The target was the Spirochaetaceae integral membrane protein CcmA, involved in cell shape determination.

Target sequence: MSDLRVRNIDEDEIDTVLGEDVEFQGDISFDNLVLIKGQVNGQLHSTSDVFISPTARVHAELDAQVISVKGSVQGDIRALRRLELFSTSSISGSIQTPDMIMQSGARFNGSCRMDVDSDMDIRSKGE

Starting nanobody, numbered sequentially along the chain: QVQLVESGGGLVQPGRSLRLSCAASGYLSGRYYAAWYRQAPGKQRELVASINSFGDIDYADSVKGRFTISRDNGKNTVYLQMNSLKPEDTAVYYCNVRYGVYWGQGTQVTVSS

Folding the sequences together gives this model.
Amino acid sequence: MSDLRVRNIDEDEIDTVLGEDVEFQGDISFDNLVLIKGQVNGQLHSTSDVFISPTARVHAELDAQVISVKGSVQGDIRALRRLELFSTSSISGSIQTPDMIMQSGARFNGSCRMDVDSDMDIRSKGE
Amino acid sequence: QVQLVESGGGLVQPGRSLRLSCAASGYLSGRYYAAWYRQAPGKQRELVASINSFGDIDYADSVKGRFTISRDNGKNTVYLQMNSLKPEDTAVYYCNVRYGVYWGQGTQVTVSS
Repeated sequence: MSDLRVRNIDEDEIDTVLGEDVEFQGDISFDNLVLIKGQVNGQLHSTSDVFISPTARVHAELDAQVISVKGSVQGDIRALRRLELFSTSSISGSIQTPDMIMQSGARFNGSCRMDVDSDMDIRSKGE
Repeated sequence: QVQLVESGGGLVQPGRSLRLSCAASGYLSGRYYAAWYRQAPGKQRELVASINSFGDIDYADSVKGRFTISRDNGKNTVYLQMNSLKPEDTAVYYCNVRYGVYWGQGTQVTVSS
């Protein structure tokens, strides 16, 4: 089960925190765990995991290994390992992920492709 | 960080075709969201076509079947092929990348007899 255990996340254990008053436009990439509390527009990439806090507003191409969402995300969302949608989350747009957990109360409007690999992917075989 | 330059606009007669190009300078890695918007005098800017980072394409109803968006990631260039042009297509066309973050300065398309 992939619900994050409710303990206050110790920010000292998260490598990068973009605080509530941060407003970023552009492309940003990390090689570590990232907690977003503010606004990010454009592209957000991590080779590790990304945590989207309840205060966050993300409008972006977003990709990481595990993406945990408690806030607002619009755009293209690629979670290479798993997407976790908590009860406070609001998602709009397109999702690609092999594994998704959605708590009661989470809101999603858009499309989701669970990237089940090439055995059943007709687009891959036609290319 | 990313600059977009549109080209290919002009004055054409109804029924003709134009191909718009949007060349991105600066660093863009991987596949990216791109879109064409247009704004006619006295009207709000409207989405014409988009292609997201997964390759999913969407068109405004008014252009479906006539316009085709495409992206050449090797050249960091986005295209809009506009066939069967109508006077109603007259507008300044803008290229957008990264969901509203990067915009070109626009290229004028005028369709008139």

Every structure and effect described here came from comparing computed models, and none was measured.

The first mutant carried R31->H in CDR1, where the binder's arginine only grazed target E61. The change is best read as a large downgrade to predicted binding. Histidine still grazed E61, and binder D56 gained a salt bridge to target R113, but binder Y33 and V101 lost their packing on target E61 and G42, respectively. Arginine's positive charge may have suited this acidic neighbourhood better than a mostly neutral histidine.

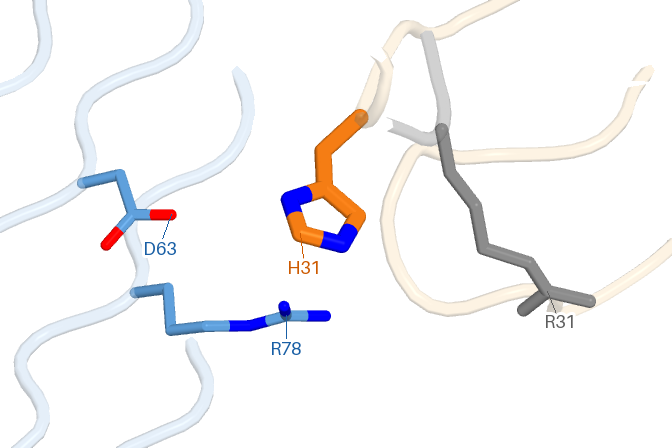
R31->H with target D63 and R78, showing the old side chain in gray, the new one in orange and target residues in blue. Only one of the repeated predictions is pictured each time, with dashes for its possible hydrogen bonds; the text counts only contacts that most of the models share.

F54->I was paired with Y102->N. In CDR2, F54 had lain against target D76, R78, S94 and Q96, while Y102 in CDR3 had hydrogen-bonded to target D27. Predicted binding versus the incumbent, the best design so far, was far weaker. The mutant could not be placed reliably on the target, and the loss of either aromatic side chain could have been responsible.

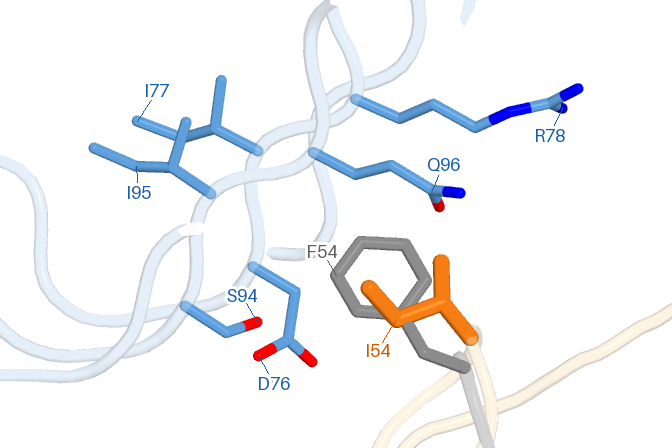
F54->I with target D76, R78, S94 and Q96.

R98->N replaced a CDR3 arginine that formed salt bridges with target D27 and E61 and rested against G42, Q43 and E61. In the computational screen, it was predicted to weaken binding greatly. No dependable binding geometry emerged, probably because asparagine had neither the charge nor the reach to span the target's carboxylates.

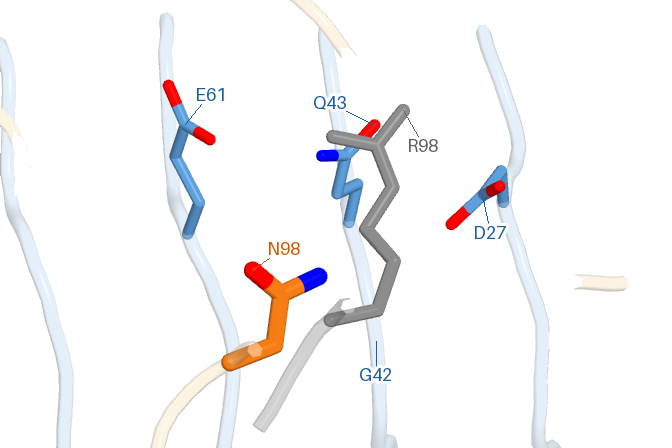
R98->N with target D27, G42, Q43 and E61.

D58->N altered a CDR2 residue with no lasting target contact. The models suggested that it made the binder more potent than the incumbent, and it was carried forward. Asparagine made no lasting contact either. Shedding a negative charge may have eased repulsion from the acidic target, although no direct interaction explained the gain.

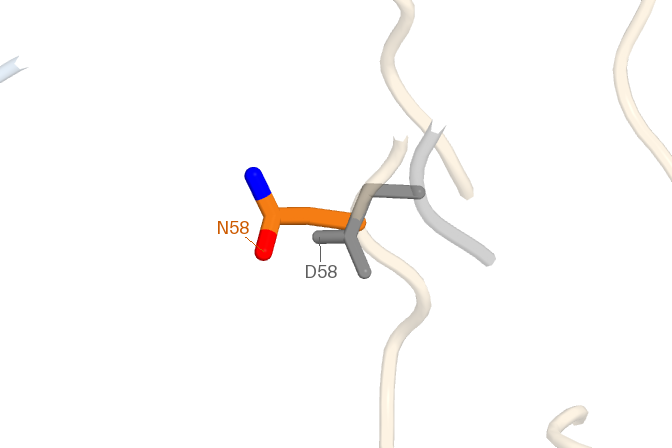
D58->N, with no target residue close enough to draw.

Y33->K changed a CDR1 tyrosine that packed on target E61 and held it through a backbone hydrogen bond. Once it was made, the binder was expected to grip far more loosely than the incumbent. The backbone bond survived, but the packing went, as did a hydrogen bond from binder D56 to target S94. A slender lysine apparently could not replace the ring's broad surface, despite its complementary charge.

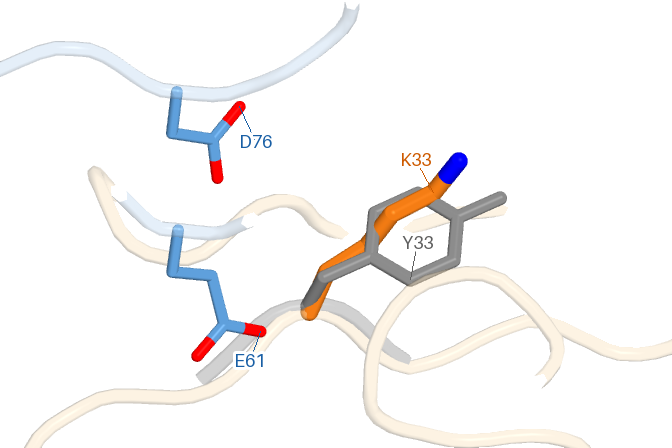
Y33->K with target E61 and D76.

V101->S targeted a CDR3 valine nestled against target Q25, N41 and G42. Next to the incumbent, this mutant bound far worse in the models. Serine hydrogen-bonded to the backbone of target G26 but gave up the packing. The new bond probably repaid little, since a hydroxyl must give up water to form it.

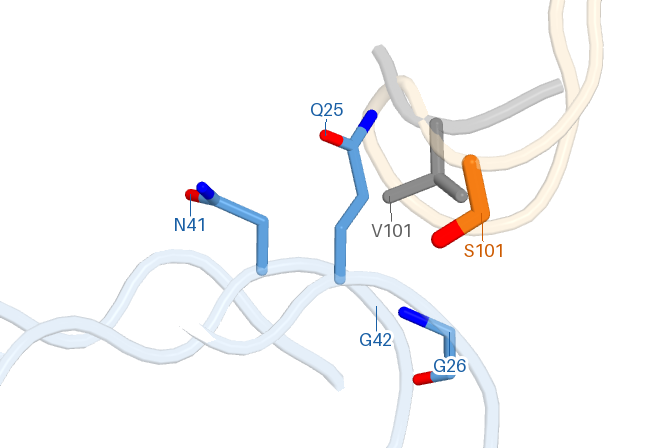
V101->S with target Q25, G26, N41 and G42.

R98->S again removed the arginine that bridged target D27 and E61. It amounted to a predicted downgrade to binding. Serine hydrogen-bonded to E61, and the binder shifted, with its S29 and R31 forming backbone hydrogen bonds to target Q43 and its Y102 packing on target Q25. Binder Y33, N52 and D56 all lost interactions. The rearrangement seemingly could not make up for the missing salt bridges.

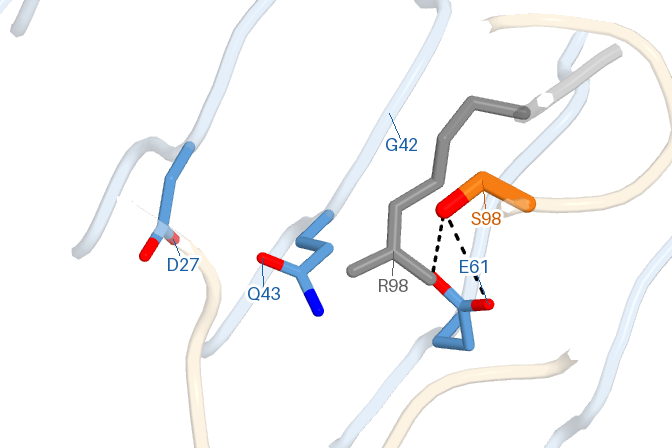
R98->S with target D27, G42, Q43 and E61.

D56->P was combined with Y102->N. In the incumbent, D56 of CDR2 hydrogen-bonded to target S94 and formed a salt bridge with R113, whereas Y102 only brushed target G26 and D27. Against that design, computed binding was far weaker. The mutant found no convincing position on the target. Proline could not supply aspartate's polar interactions, but the accompanying loss of tyrosine left the cause unresolved.

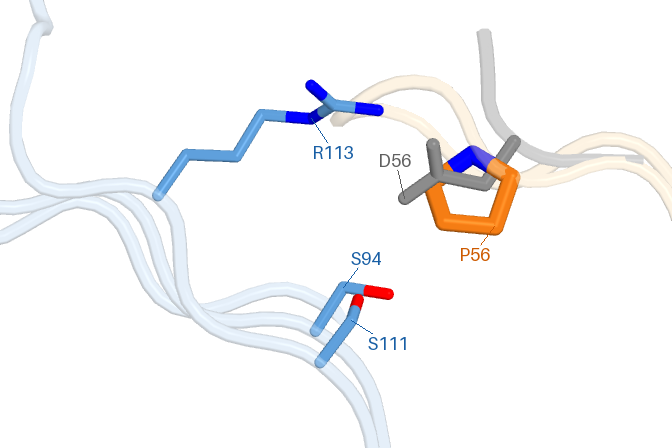
D56->P, laid onto the earlier design's pose, with target S94, S111 and R113.

Y32->S and Y102->H changed two peripheral binder tyrosines, the former grazing target E61 and the latter G26 and D27. The screen predicted that the pair would weaken binding greatly. S32 still grazed E61, H102 made no lasting contact, and the binder moved. Its S29 gained a hydrogen bond to target Q43, but its Y33 and R98 stopped packing on E61 and its D56 let go of target S94. One or both tyrosines may have braced the binding loops.

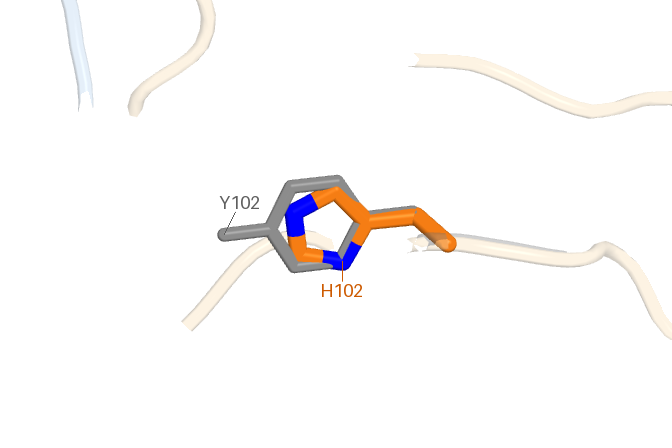
Y102->H, with the old binder laid onto the new pose and no target residue close enough to draw.

R98->I and Y99->A came together in CDR3. Beside the arginine that bridged target D27 and E61, Y99 had covered target H59, A60, E61, G75 and D76 and hydrogen-bonded to D76. The pair was predicted to leave the binder less potent than the incumbent. Isoleucine kept arginine's packing on G42, Q43 and E61 without the salt bridges, and alanine had no stable contact. The binder shifted, its Y27 and S29 meeting target D27, Q43 and H45 while its Y33 and N52 lost interactions. Both the lost charge and the lost ring plausibly contributed.

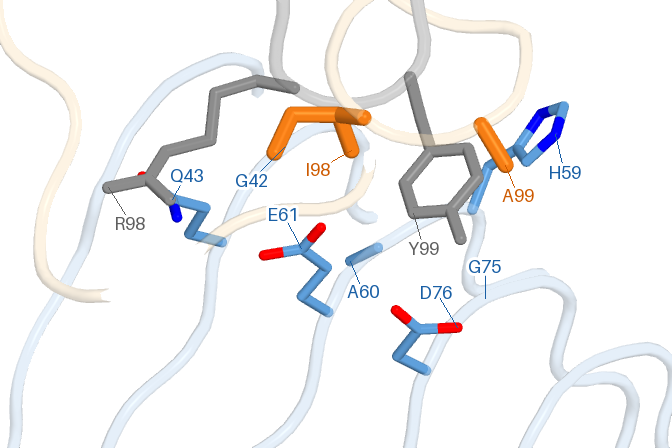
R98->I and Y99->A with target G42, Q43, H59, E61 and D76.

L28->I in CDR1 and I57->L in CDR2 changed residues that had no persistent target contact. With both in place, the binder was expected to grip more loosely than the incumbent. Neither new side chain engaged the target, so the contacts offered no explanation.

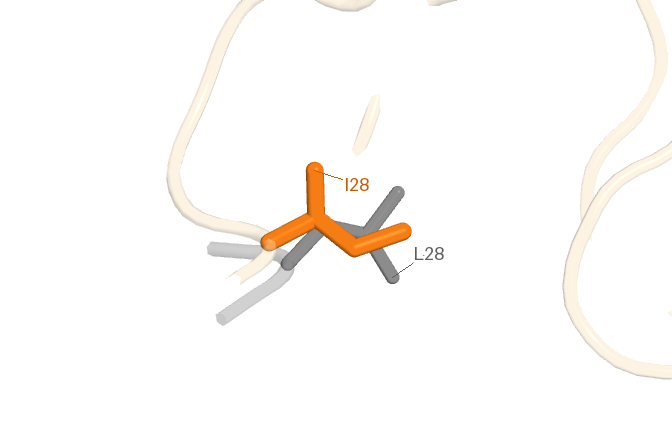
L28->I, with no target residue close enough to draw.

Y99->N changed only the tyrosine lying across target H59, A60, E61, G75 and D76. Next to the incumbent, the mutant was predicted to bind far worse. Asparagine managed just a backbone hydrogen bond with H59. The binder shifted, and its Y33, N52 and D56 lost interactions with target E61, D76 and S94, respectively. The ring had probably served as an anchor for its neighbours.

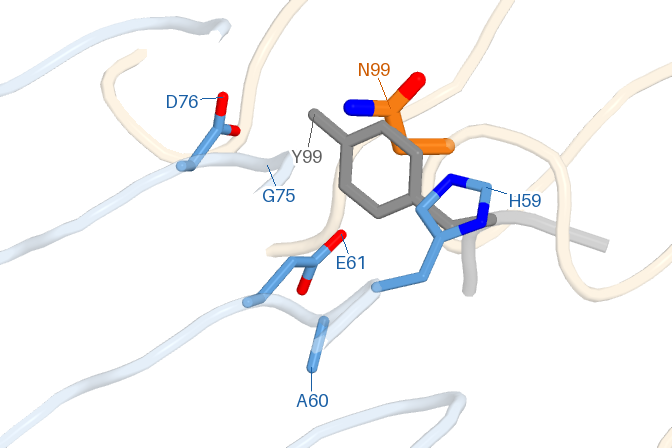
Y99->N with target H59, A60, E61, G75 and D76.

Y33->R returned to the tyrosine that packed on target E61 and bonded to it through the backbone. It counted as a roughly neutral change for predicted binding, and the incumbent stayed. Arginine preserved both interactions. Its flat guanidinium group may have stood in for the ring as lysine could not, suggesting that shape mattered more here than charge.

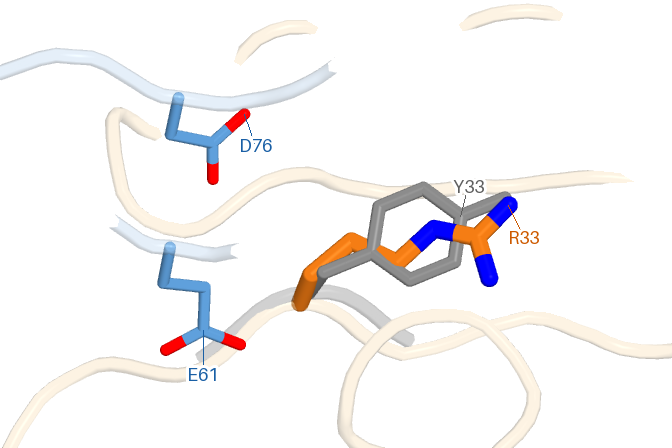
Y33->R with target E61 and D76.

Y99->E put a carboxylate where tyrosine had packed against target H59, E61 and their neighbours and hydrogen-bonded to D76. Modelled binding versus the incumbent was far weaker. No trustworthy arrangement of the complex was found. Besides removing the ring, glutamate probably brought repulsion from E61 and D76.

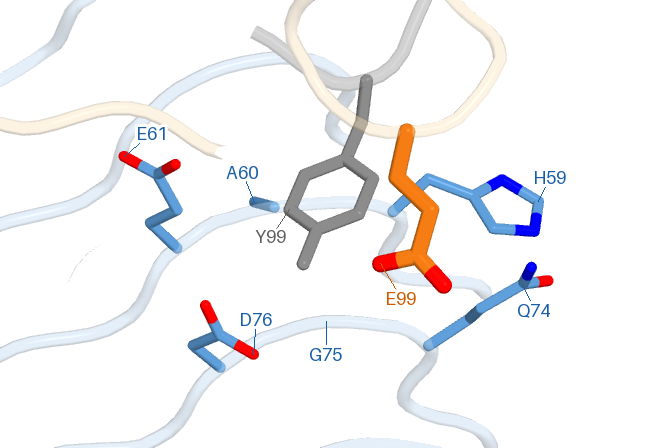
Y99->E with target H59, E61, G75 and D76.

L28->I was tried again, now with I57->P, at binder positions that lacked stable target contacts. The screen predicted stronger binding, and this mutant became the incumbent. Neither new residue engaged the target, and binder N52 and D56 even lost hydrogen bonds to target D76 and S94, so the contacts did not explain the gain. Because this mutant differed from the earlier L28->I mutant only at position 57, proline was favored over leucine there, perhaps because it stiffened CDR2. The separate effect of L28->I remained unknown.

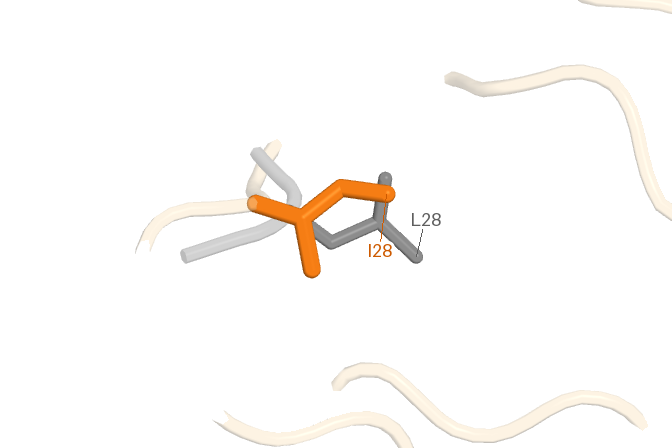
L28->I from the mutant carrying I57->P, with no target residue near enough to draw.

F54->Y was paired with Y99->K. F54 had rested on target D76, R78, S94, I95 and Q96, and Y99 had spanned the patch from target H59 to D76. The models suggested a binder far less potent than the incumbent, and gave it no reliable placement. Losing the ring at 99 fitted the earlier results there, but the added hydroxyl at 54 could not be judged separately.

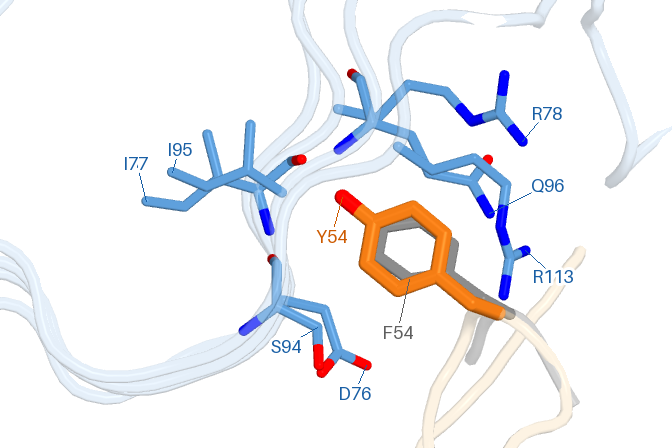
F54->Y, laid onto the earlier design's pose, with target D76, R78, S94, I95 and Q96.

V101->R replaced the valine that packed on target Q25 and N41. Once it was made, the predicted grip was far looser than the incumbent's. Arginine merely skimmed target N41 and H59, the binder shifted, and its Y33 lost the packing on target E61. Like serine, arginine seemed a poor substitute for a compact nonpolar side chain.

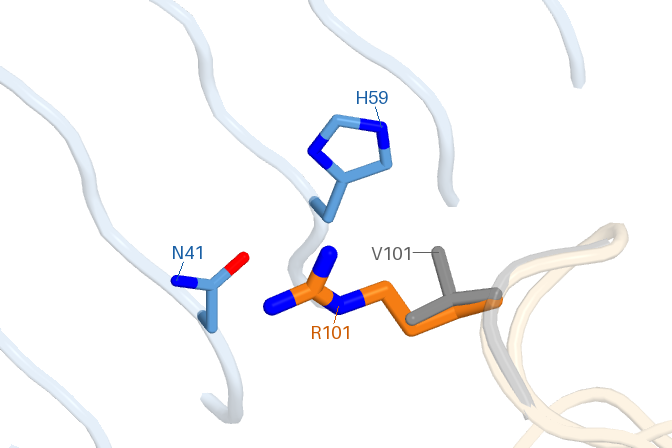
V101->R with target N41 and H59, the old binder laid onto the new pose.

The best design overall carried L28->I, I57->P and D58->N. It was predicted to bind far better than the starting nanobody, with a confidently modelled interface, although none of the changed residues made a lasting target contact.

Final sequence: QVQLVESGGGLVQPGRSLRLSCAASGYISGRYYAAWYRQAPGKQRELVASINSFGDPNYADSVKGRFTISRDNGKNTVYLQMNSLKPEDTAVYYCNVRYGVYWGQGTQVTVSS

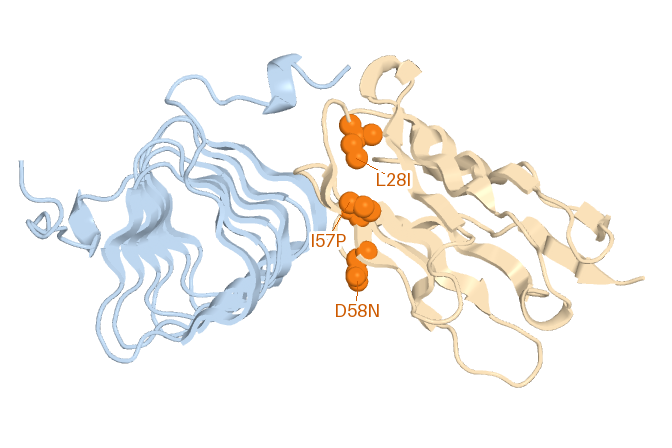
The final complex, with the target pale blue, the binder pale orange and the side chains that differ from the start as orange spheres.

The predictions favored a binder that met the target's acidic strands with a well-placed charge and broad, flat side chains. In CDR3, that meant arginine at 98 to bridge target D27 and E61, tyrosine at 99 to cover the H59 to D76 patch, and a compact nonpolar valine at 101 against target Q25 and N41. In CDR1, position 33 needed to pack on target E61, which tyrosine or arginine achieved, and arginine was preferred to histidine at 31, where it finally rested on target I122.

In CDR2, N52 and S53 supplied hydrogen bonds to target S94 and D76, F54 lay across the surface around target R78 and Q96, and D56 paired with target R113. Binder Y32, F54, D56 and Y102 were changed only in pairs, so the case for keeping each was less certain. The models disfavored short neutral residues at 98, small or charged replacements for Y99, serine or arginine at 101, and lysine at 33. The predicted gains came from leaving the contacting residues intact and adjusting those nearby, with proline at 57 and a neutral asparagine at 58.